The target was a MoaD/ThiS family protein from Candidatus Lokiarchaeota archaeon.

Target sequence: MTEENNSINITVKFFATFQKYGPKKAQIEVPKGTNVEAILKKYKIPYKDKNLIIIINGRPHQKLYTEINENDIVAIFPPLAGG

Starting antibody Fv, with heavy (HC) and light (LC) chains each numbered sequentially: VH: QVQLQQSGPRLVRPSQTLSLTCAISGDSISKPYVSWSWIRQSPSRGLEWLGRTLYNKKWRNDYAVSVKSRITVNPDTSRNQFTLQLNSVTPEDTALYYCARREVPPPDNGEYREYWGQGTLVTVSS VL: QSALTQPASVSGSPGQSITISCTGTSSDVRVYTVWSWYQQHPDKAPKVLLYEVSKRPSGVSSRFSGSKSGNTASLTISGLQAEDQADYHCSSKLSKGAYVFGGGTKLTVL

Predicted complex (target, then binder):
Amino acid sequence: MTEENNSINITVKFFATFQKYGPKKAQIEVPKGTNVEAILKKYKIPYKDKNLIIIINGRPHQKLYTEINENDIVAIFPPLAGG
Amino acid sequence: QVQLQQSGPRLVRPSQTLSLTCAISGDSISKPYVSWSWIRQSPSRGLEWLGRTLYNKKWRNDYAVSVKSRITVNPDTSRNQFTLQLNSVTPEDTALYYCARREVPPPDNGEYREYWGQGTLVTVSS
Amino acid sequence: QSALTQPASVSGSPGQSITISCTGTSSDVRVYTVWSWYQQHPDKAPKVLLYEVSKRPSGVSSRFSGSKSGNTASLTISGLQAEDQADYHCSSKLSKGAYVFGGGTKLTVL
């Protein structure tokens, strides 16, 4: 039988020019409590002073501090041109 | 360079507690997103993950179902080490015990490393 | 038994390619999400060959490659060499559980 633990599985998707940082879709393990920033650090995505677009399960405007949960789909897009 | 050095008794009597220590050099046990794990290996069951502790905002422990009622993995930040305690052992707990370190999630750029201790053969026998 | 099934042994000649399979015992493919492979020489601790299905740490030869399909992960070793003779273990992280290992495969290089 499976049992719950403090390690979760998620999917990360890379869009447009950000596919240079990872495959279109990756399944990875992260500890419970992991936030968006930890994902960006894993993939060496430059994020400081940038307006990256992060969507989790279709919900836009996610922040670096947003916590990620079991089975979340985290989509990462390059910064928007203009506003 | 990260190294894991194991210590502990090699013979334990049935019904007693097996206690092993894994001392860490070249890294801090308090580093977040690092899993400090115990794995054992026996001819009958092969490799068997037992449990781990990991710091992310707080210490987080996870244990295999098969041993969950008997196992504790504790970090010791003052000595930069972590321990395994397995209660109420039987001869079926006889195995080669390893401690291990890995980052969670692992870095994606090929710099990923897992570090394993040297192994401690523990015999449970009267 | 083991939650992951591997063949007990495989063999090949120098220069050949071989593939070792690792199949989850649950028919629900969502259970097995992240796969790793380990090489273990006699009297040594296991050494990670592949993580996250197909990624190689620095220092691991490109002769080692990995893939998955459904609940089965595969390790392929191309250009077999004598030093590849070892035990090979697969591992997976369960979606709601602990890590599990396969029973191991002894590779003999003839």

All structures and binding effects described here were computed rather than measured.

## Step 1: HC 104 and LC 34

The variant combining HC Val104 to Ile and LC Val34 to Thr had lower predicted affinity than the start. HC Val104 had rested against target Glu29, Val30 and Pro31, and LC Val34 against target Ile28. A hydroxyl may have suited that nonpolar isoleucine poorly, but no reliable structure emerged to show it.

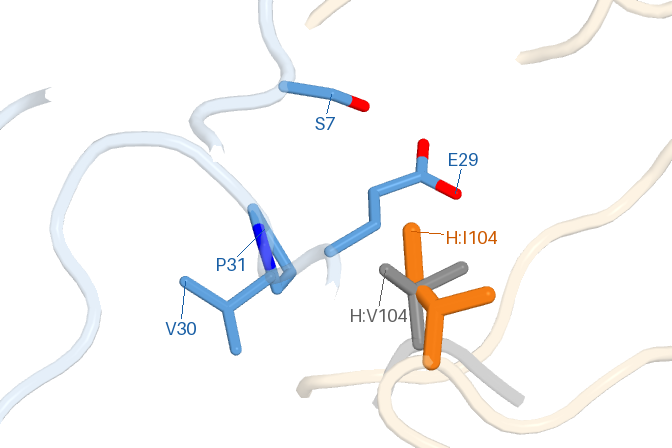
HC Val104 to Ile near target Glu29, Val30 and Pro31, with the old side chain gray, the new one orange and target residues blue. Throughout, dashed lines are the polar contacts of just the one model drawn; the discussion ignores those that don't recur across predictions.

## Step 2: HC 102 and LC 52

The predicted effect of HC Arg102 to Lys with LC Glu52 to Asp was strongly detrimental. HC Arg102 had lacked a steady partner, whereas LC Glu52 had touched target Ile28 and formed a salt bridge with target Lys42. The shorter aspartate perhaps fell short of this patch, although the variant's placement was uncertain.

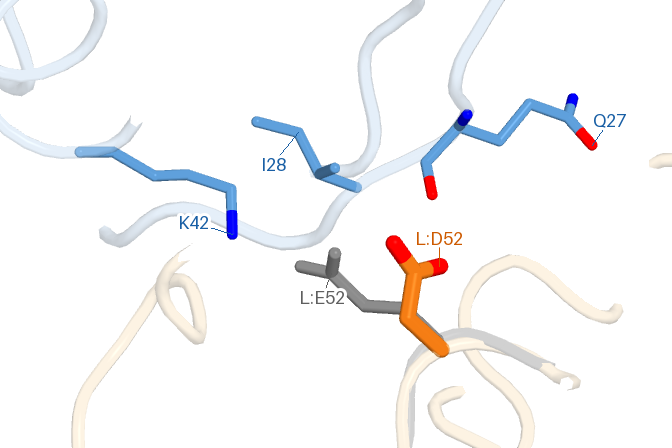
LC Glu52 to Asp, overlaid on the earlier pose near target Ile28 and Lys42.

## Step 3: HC 56 and LC 94

Changing HC Asn56 to Gln and LC Leu94 to Trp compromised modelled affinity. HC Asn56 had hydrogen-bonded to the backbone of target Lys32 and Gly33, while LC Leu94 had grazed target Asn9. Either larger side chain might have disturbed the fit, which could not be modelled confidently.

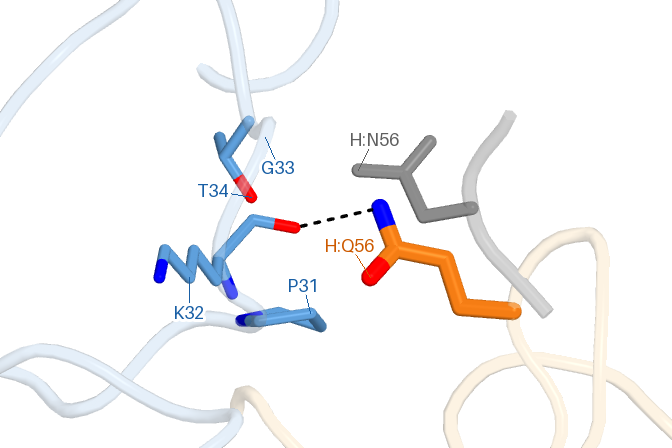
HC Asn56 to Gln beside target Lys32 and Gly33.

## Step 4: HC 102 and LC 33

After HC Arg102 to Tyr and LC Thr33 to Tyr, expected affinity was lower. LC Thr33 had nestled against target Asn9 with a hydrogen bond, an arrangement a bulky ring might not reproduce. Without a dependable structure, neither tyrosine could be singled out.

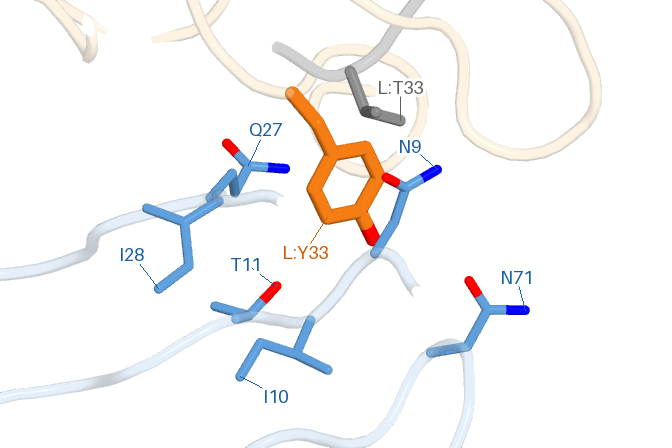
LC Thr33 to Tyr near target Asn9 and Gln27.

## Step 5: HC 106

Binding was computed for HC Pro106 to Arg, which hurt it severely and left the complex poorly defined. The proline's backbone had accepted a hydrogen bond from target Lys42. Arginine may have loosened the loop presenting that backbone, or repelled the lysine.

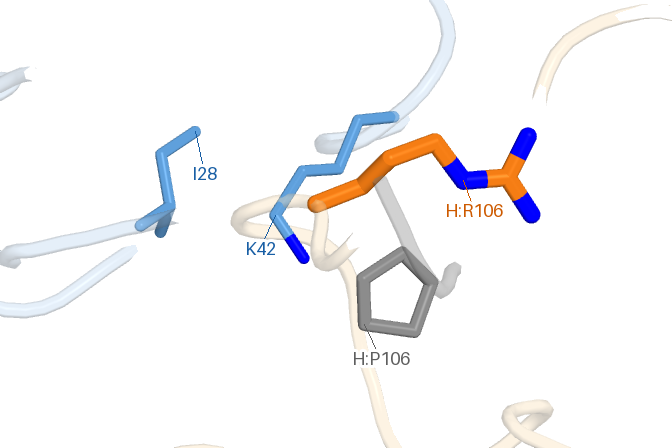
HC Pro106 to Arg, overlaid on the earlier pose near target Ile28 and Lys42.

## Step 6: HC 60 and LC 34

The variant with HC Arg60 to Asn and LC Val34 to Ser had far lower predicted affinity. HC Arg60 had lain against target Asn6 and Lys32, hydrogen-bonding to the latter's backbone, and LC Val34 had covered target Ile28. Both smaller replacements plausibly gave up packing, though their contacts remained uncertain.

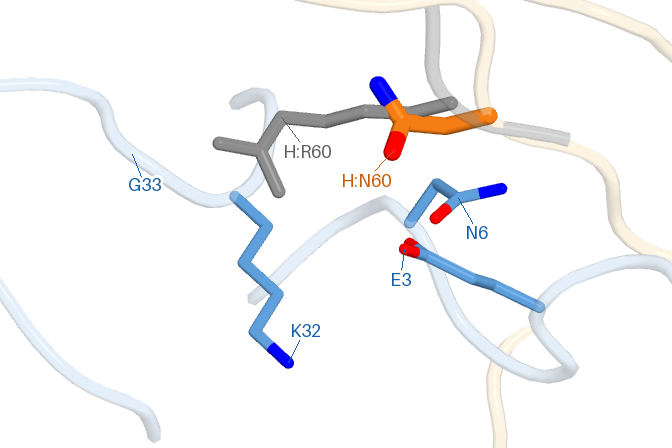
HC Arg60 to Asn near target Asn6 and Lys32.

## Step 7: LC 33 and LC 93

The modelled effect of LC Thr33 to Tyr with LC Lys93 to Tyr was very unfavorable, so the start remained the current lead. LC Thr33 had engaged target Asn9, while LC Lys93 had contacted target Ser7 and Glu29 and hydrogen-bonded to the Ser7 backbone. The rings may have crowded these strands, but no convincing arrangement emerged.

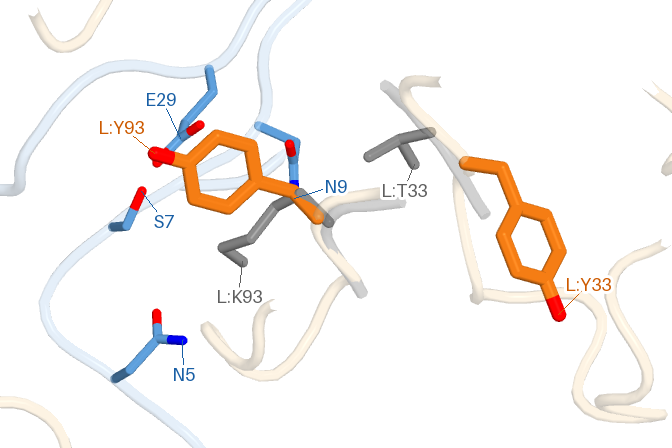
LC Lys93 to Tyr and Thr33 to Tyr, overlaid on the earlier pose near target Ser7, Asn9 and Glu29.

## Step 8: HC 102 and HC 104

Changing HC Arg102 to Lys and HC Val104 to Ile boosted predicted affinity, and this variant became the current lead. Unlike the arginine, HC Lys102 formed a salt bridge with target Glu29. HC Ile104 kept valine's contacts with target Glu29 and Pro31, but not Val30.

Neither change could be credited alone. Their joint success did cast suspicion on their earlier partners, LC Thr34 and LC Asp52.

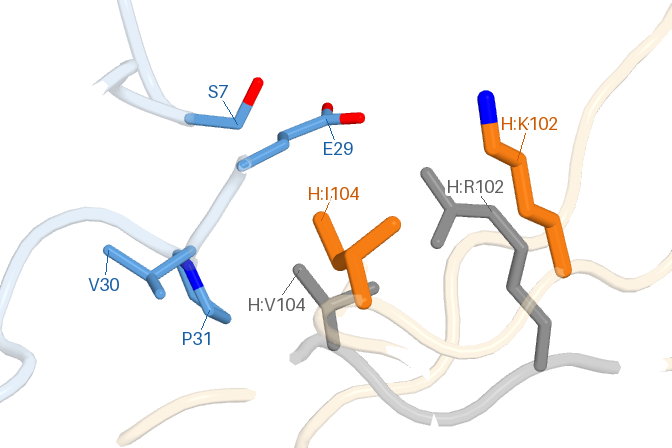
HC Val104 to Ile and Arg102 to Lys near target Glu29, Val30 and Pro31.

## Step 9: LC 96

After LC Lys96 to Arg, computed affinity was about the same, and the change was not kept. Both cationic side chains merely brushed target Asn5. Elsewhere, target Asn9 gained a hydrogen bond to the LC Lys93 backbone and lost packing against LC Thr33.

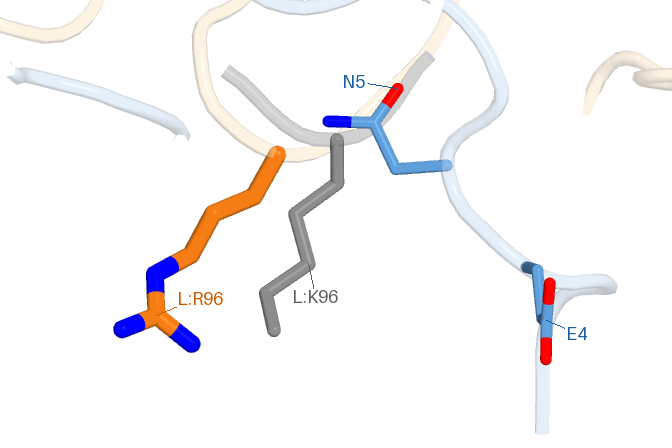
LC Lys96 to Arg near target Glu4 and Asn5.

## Step 10: HC 33 and HC 105

Binding was modelled for HC Tyr33 to Ile with HC Pro105 to Lys, which hurt it greatly. HC Tyr33 had leaned on target Pro31, and HC Pro105 on target Val30 and Lys42. The variant could not be placed reliably, but lost ring packing or repulsion from Lys42 could have been responsible.

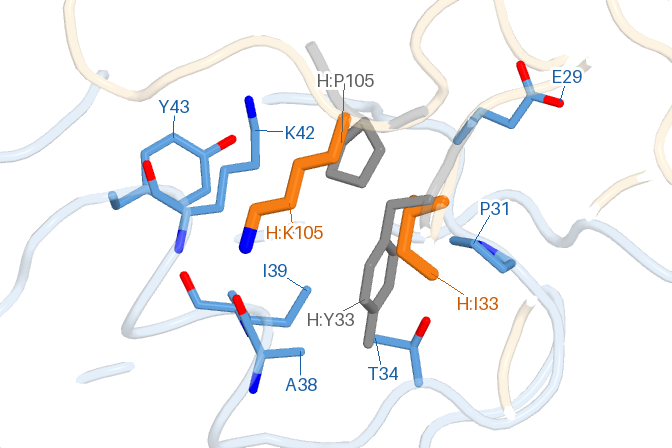
HC Pro105 to Lys and Tyr33 to Ile, overlaid on the earlier pose near target Pro31 and Lys42.

## Step 11: HC 104 and LC 52

The variant carrying HC Ile104 to Leu and LC Glu52 to Arg had higher predicted affinity and became the current lead. Leucine retained the contacts with target Glu29 and Pro31. LC Glu52 had by then only skimmed target Gln27 and Ile28, and arginine extended this light contact to Pro23, Ala26 and Tyr43.

The interface seemed to resettle. HC Tyr33 gained a hydrogen bond to target Thr34, HC Pro105 met target Tyr43, and HC Asp108 met target Pro23, while HC Lys102 lost its salt bridge.

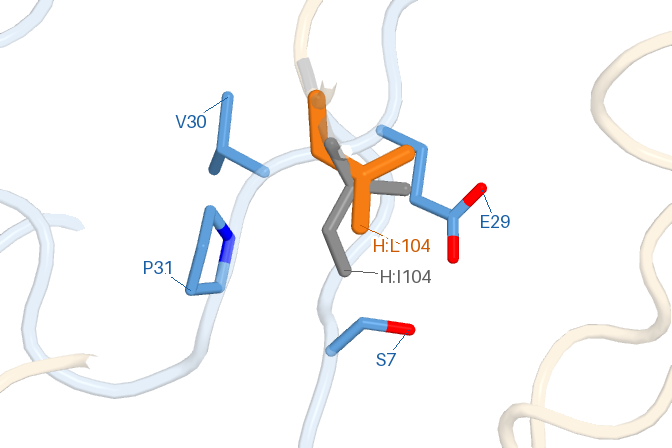
HC Ile104 to Leu near target Glu29, Val30 and Pro31.

## Step 12: LC 52

The computed effect of LC Arg52 to Glu was roughly neutral, and arginine stayed. Glutamate replaced glancing contacts with a salt bridge to target Lys42, which also gained hydrogen bonds to the HC Pro106 and Asp108 backbones. Losses elsewhere, including the bond from HC Tyr33 to target Thr34, may have offset this. The reversal pointed to HC Leu104 as the main source of the preceding gain, perhaps through its different branching.

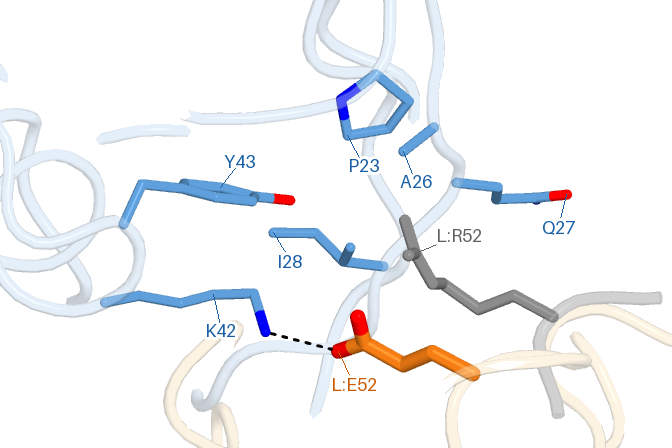
LC Arg52 to Glu near target Ile28, Lys42 and Tyr43.

## Step 13: HC 52 and HC 104

Changing HC Arg52 to His and HC Leu104 to Val sharply compromised expected affinity. HC Arg52 had hydrogen-bonded to target Ser7 and paired with the charge of target Glu29, while HC Leu104 had covered Glu29 and Pro31. The shorter replacements probably lacked reach, although no trustworthy structure confirmed this.

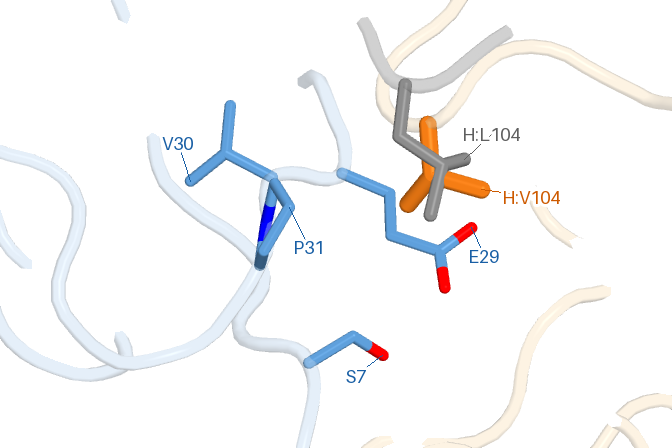
HC Leu104 to Val, overlaid on the earlier pose near target Glu29 and Pro31.

## Step 14: HC 33 and LC 33

After HC Tyr33 to Phe and LC Thr33 to Ser, predicted affinity was essentially unchanged, and the current lead stood. Phenylalanine lost target Thr34 but still touched Pro31 and Ala38, suggesting that the ring mattered more than its hydroxyl. Serine preserved the hydrogen bond to target Asn9 and the contact with Gln27.

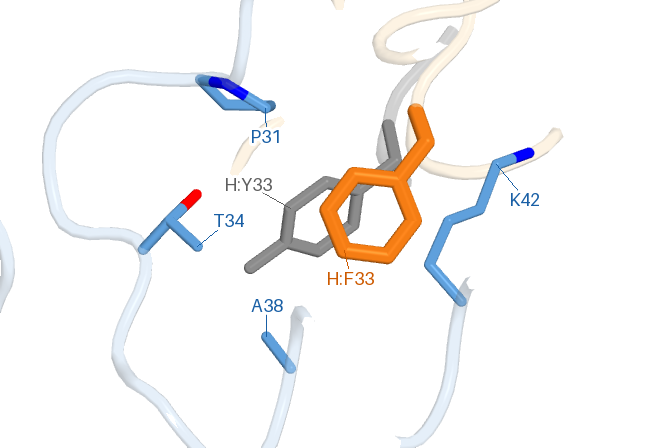
HC Tyr33 to Phe near target Pro31, Thr34 and Ala38.

## Step 15: HC 52

Binding was computed for HC Arg52 to Lys, which helped it, making this variant the current lead. Lysine kept the hydrogen bond to target Ser7 but gave up the salt bridge to Glu29. LC Arg52 settled against target Ile28, and target Asn9 switched its hydrogen bond from LC Thr33 to the LC Lys93 backbone. These mixed shifts did not clearly explain the gain.

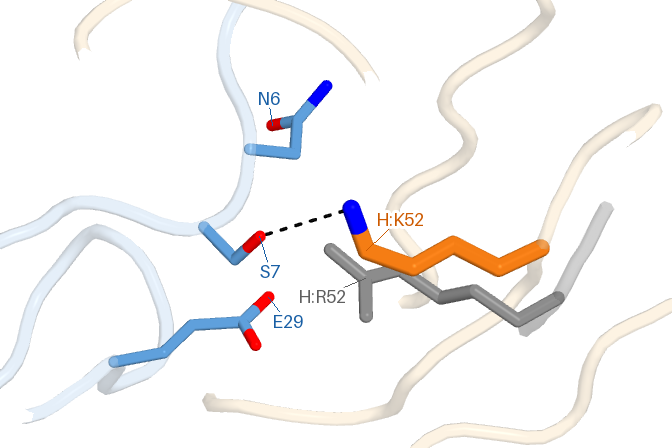
HC Arg52 to Lys near target Asn6, Ser7 and Glu29.

## Step 16: LC 52 and LC 96

The variant with LC Arg52 to Glu and LC Lys96 to Gly had far lower modelled affinity than the current lead. Glutamate kept target Ile28 and traded contact with Ala26 for a salt bridge to Lys42. Glycine retained a backbone hydrogen bond to target Glu70 but lost the lysine's packing there, and HC Asp108 left target Pro23. Since glutamate had been tolerated in step 12, the small, flexible glycine seemed the likelier cause, though it was never tested alone.

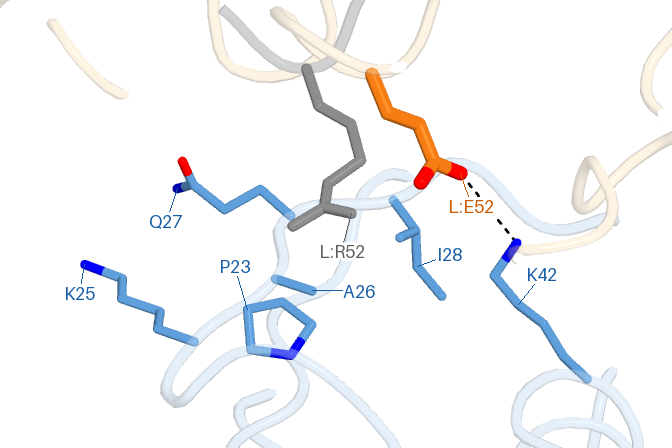
LC Arg52 to Glu near target Ala26, Ile28 and Lys42.

## What the predictions favored

The best design came from step 15 and carried HC Lys52, HC Lys102, HC Leu104 and LC Arg52. Its predicted binding was far better than the start's, with an interface modelled at moderate confidence.

Final sequence: VH: QVQLQQSGPRLVRPSQTLSLTCAISGDSISKPYVSWSWIRQSPSRGLEWLGKTLYNKKWRNDYAVSVKSRITVNPDTSRNQFTLQLNSVTPEDTALYYCARKELPPPDNGEYREYWGQGTLVTVSS VL: QSALTQPASVSGSPGQSITISCTGTSSDVRVYTVWSWYQQHPDKAPKVLLYRVSKRPSGVSSRFSGSKSGNTASLTISGLQAEDQADYHCSSKLSKGAYVFGGGTKLTVL

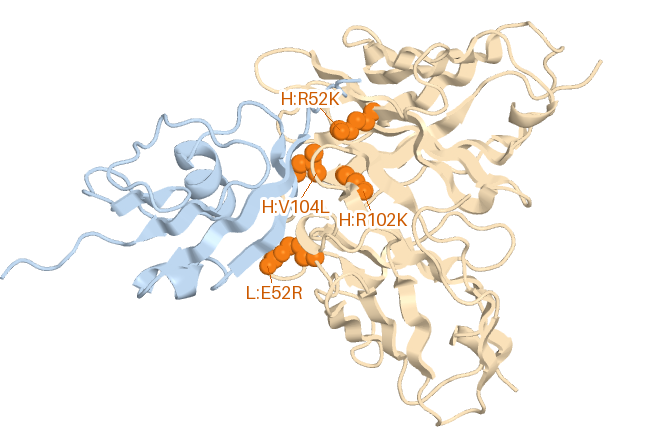
The final complex, with the target pale blue, the binder pale orange and side chains differing from the start as orange spheres.

The predictions favored nonpolar packing along target Ile28 to Pro31, most clearly through leucine at HC 104. Paired changes also suggested keeping an aromatic ring at HC 33, proline at HC 105 and valine at LC 34. At HC 106, proline was strongly preferred to arginine.

Around this core, they favored lysine at HC 52, hydrogen-bonded to target Ser7. Less direct evidence supported lysine at HC 102, LC 93 and LC 96, a small hydroxyl side chain at LC 33, and HC Asn56 and Arg60 against the target Lys32 backbone. LC 52 accepted either arginine or glutamate when tested alone, so its salt bridge appeared optional.

The predictions disfavored variants that put bulky rings near target Asn9, replaced the HC loop prolines with cations near target Lys42, or shortened long contacting side chains to aspartate, asparagine, histidine or glycine.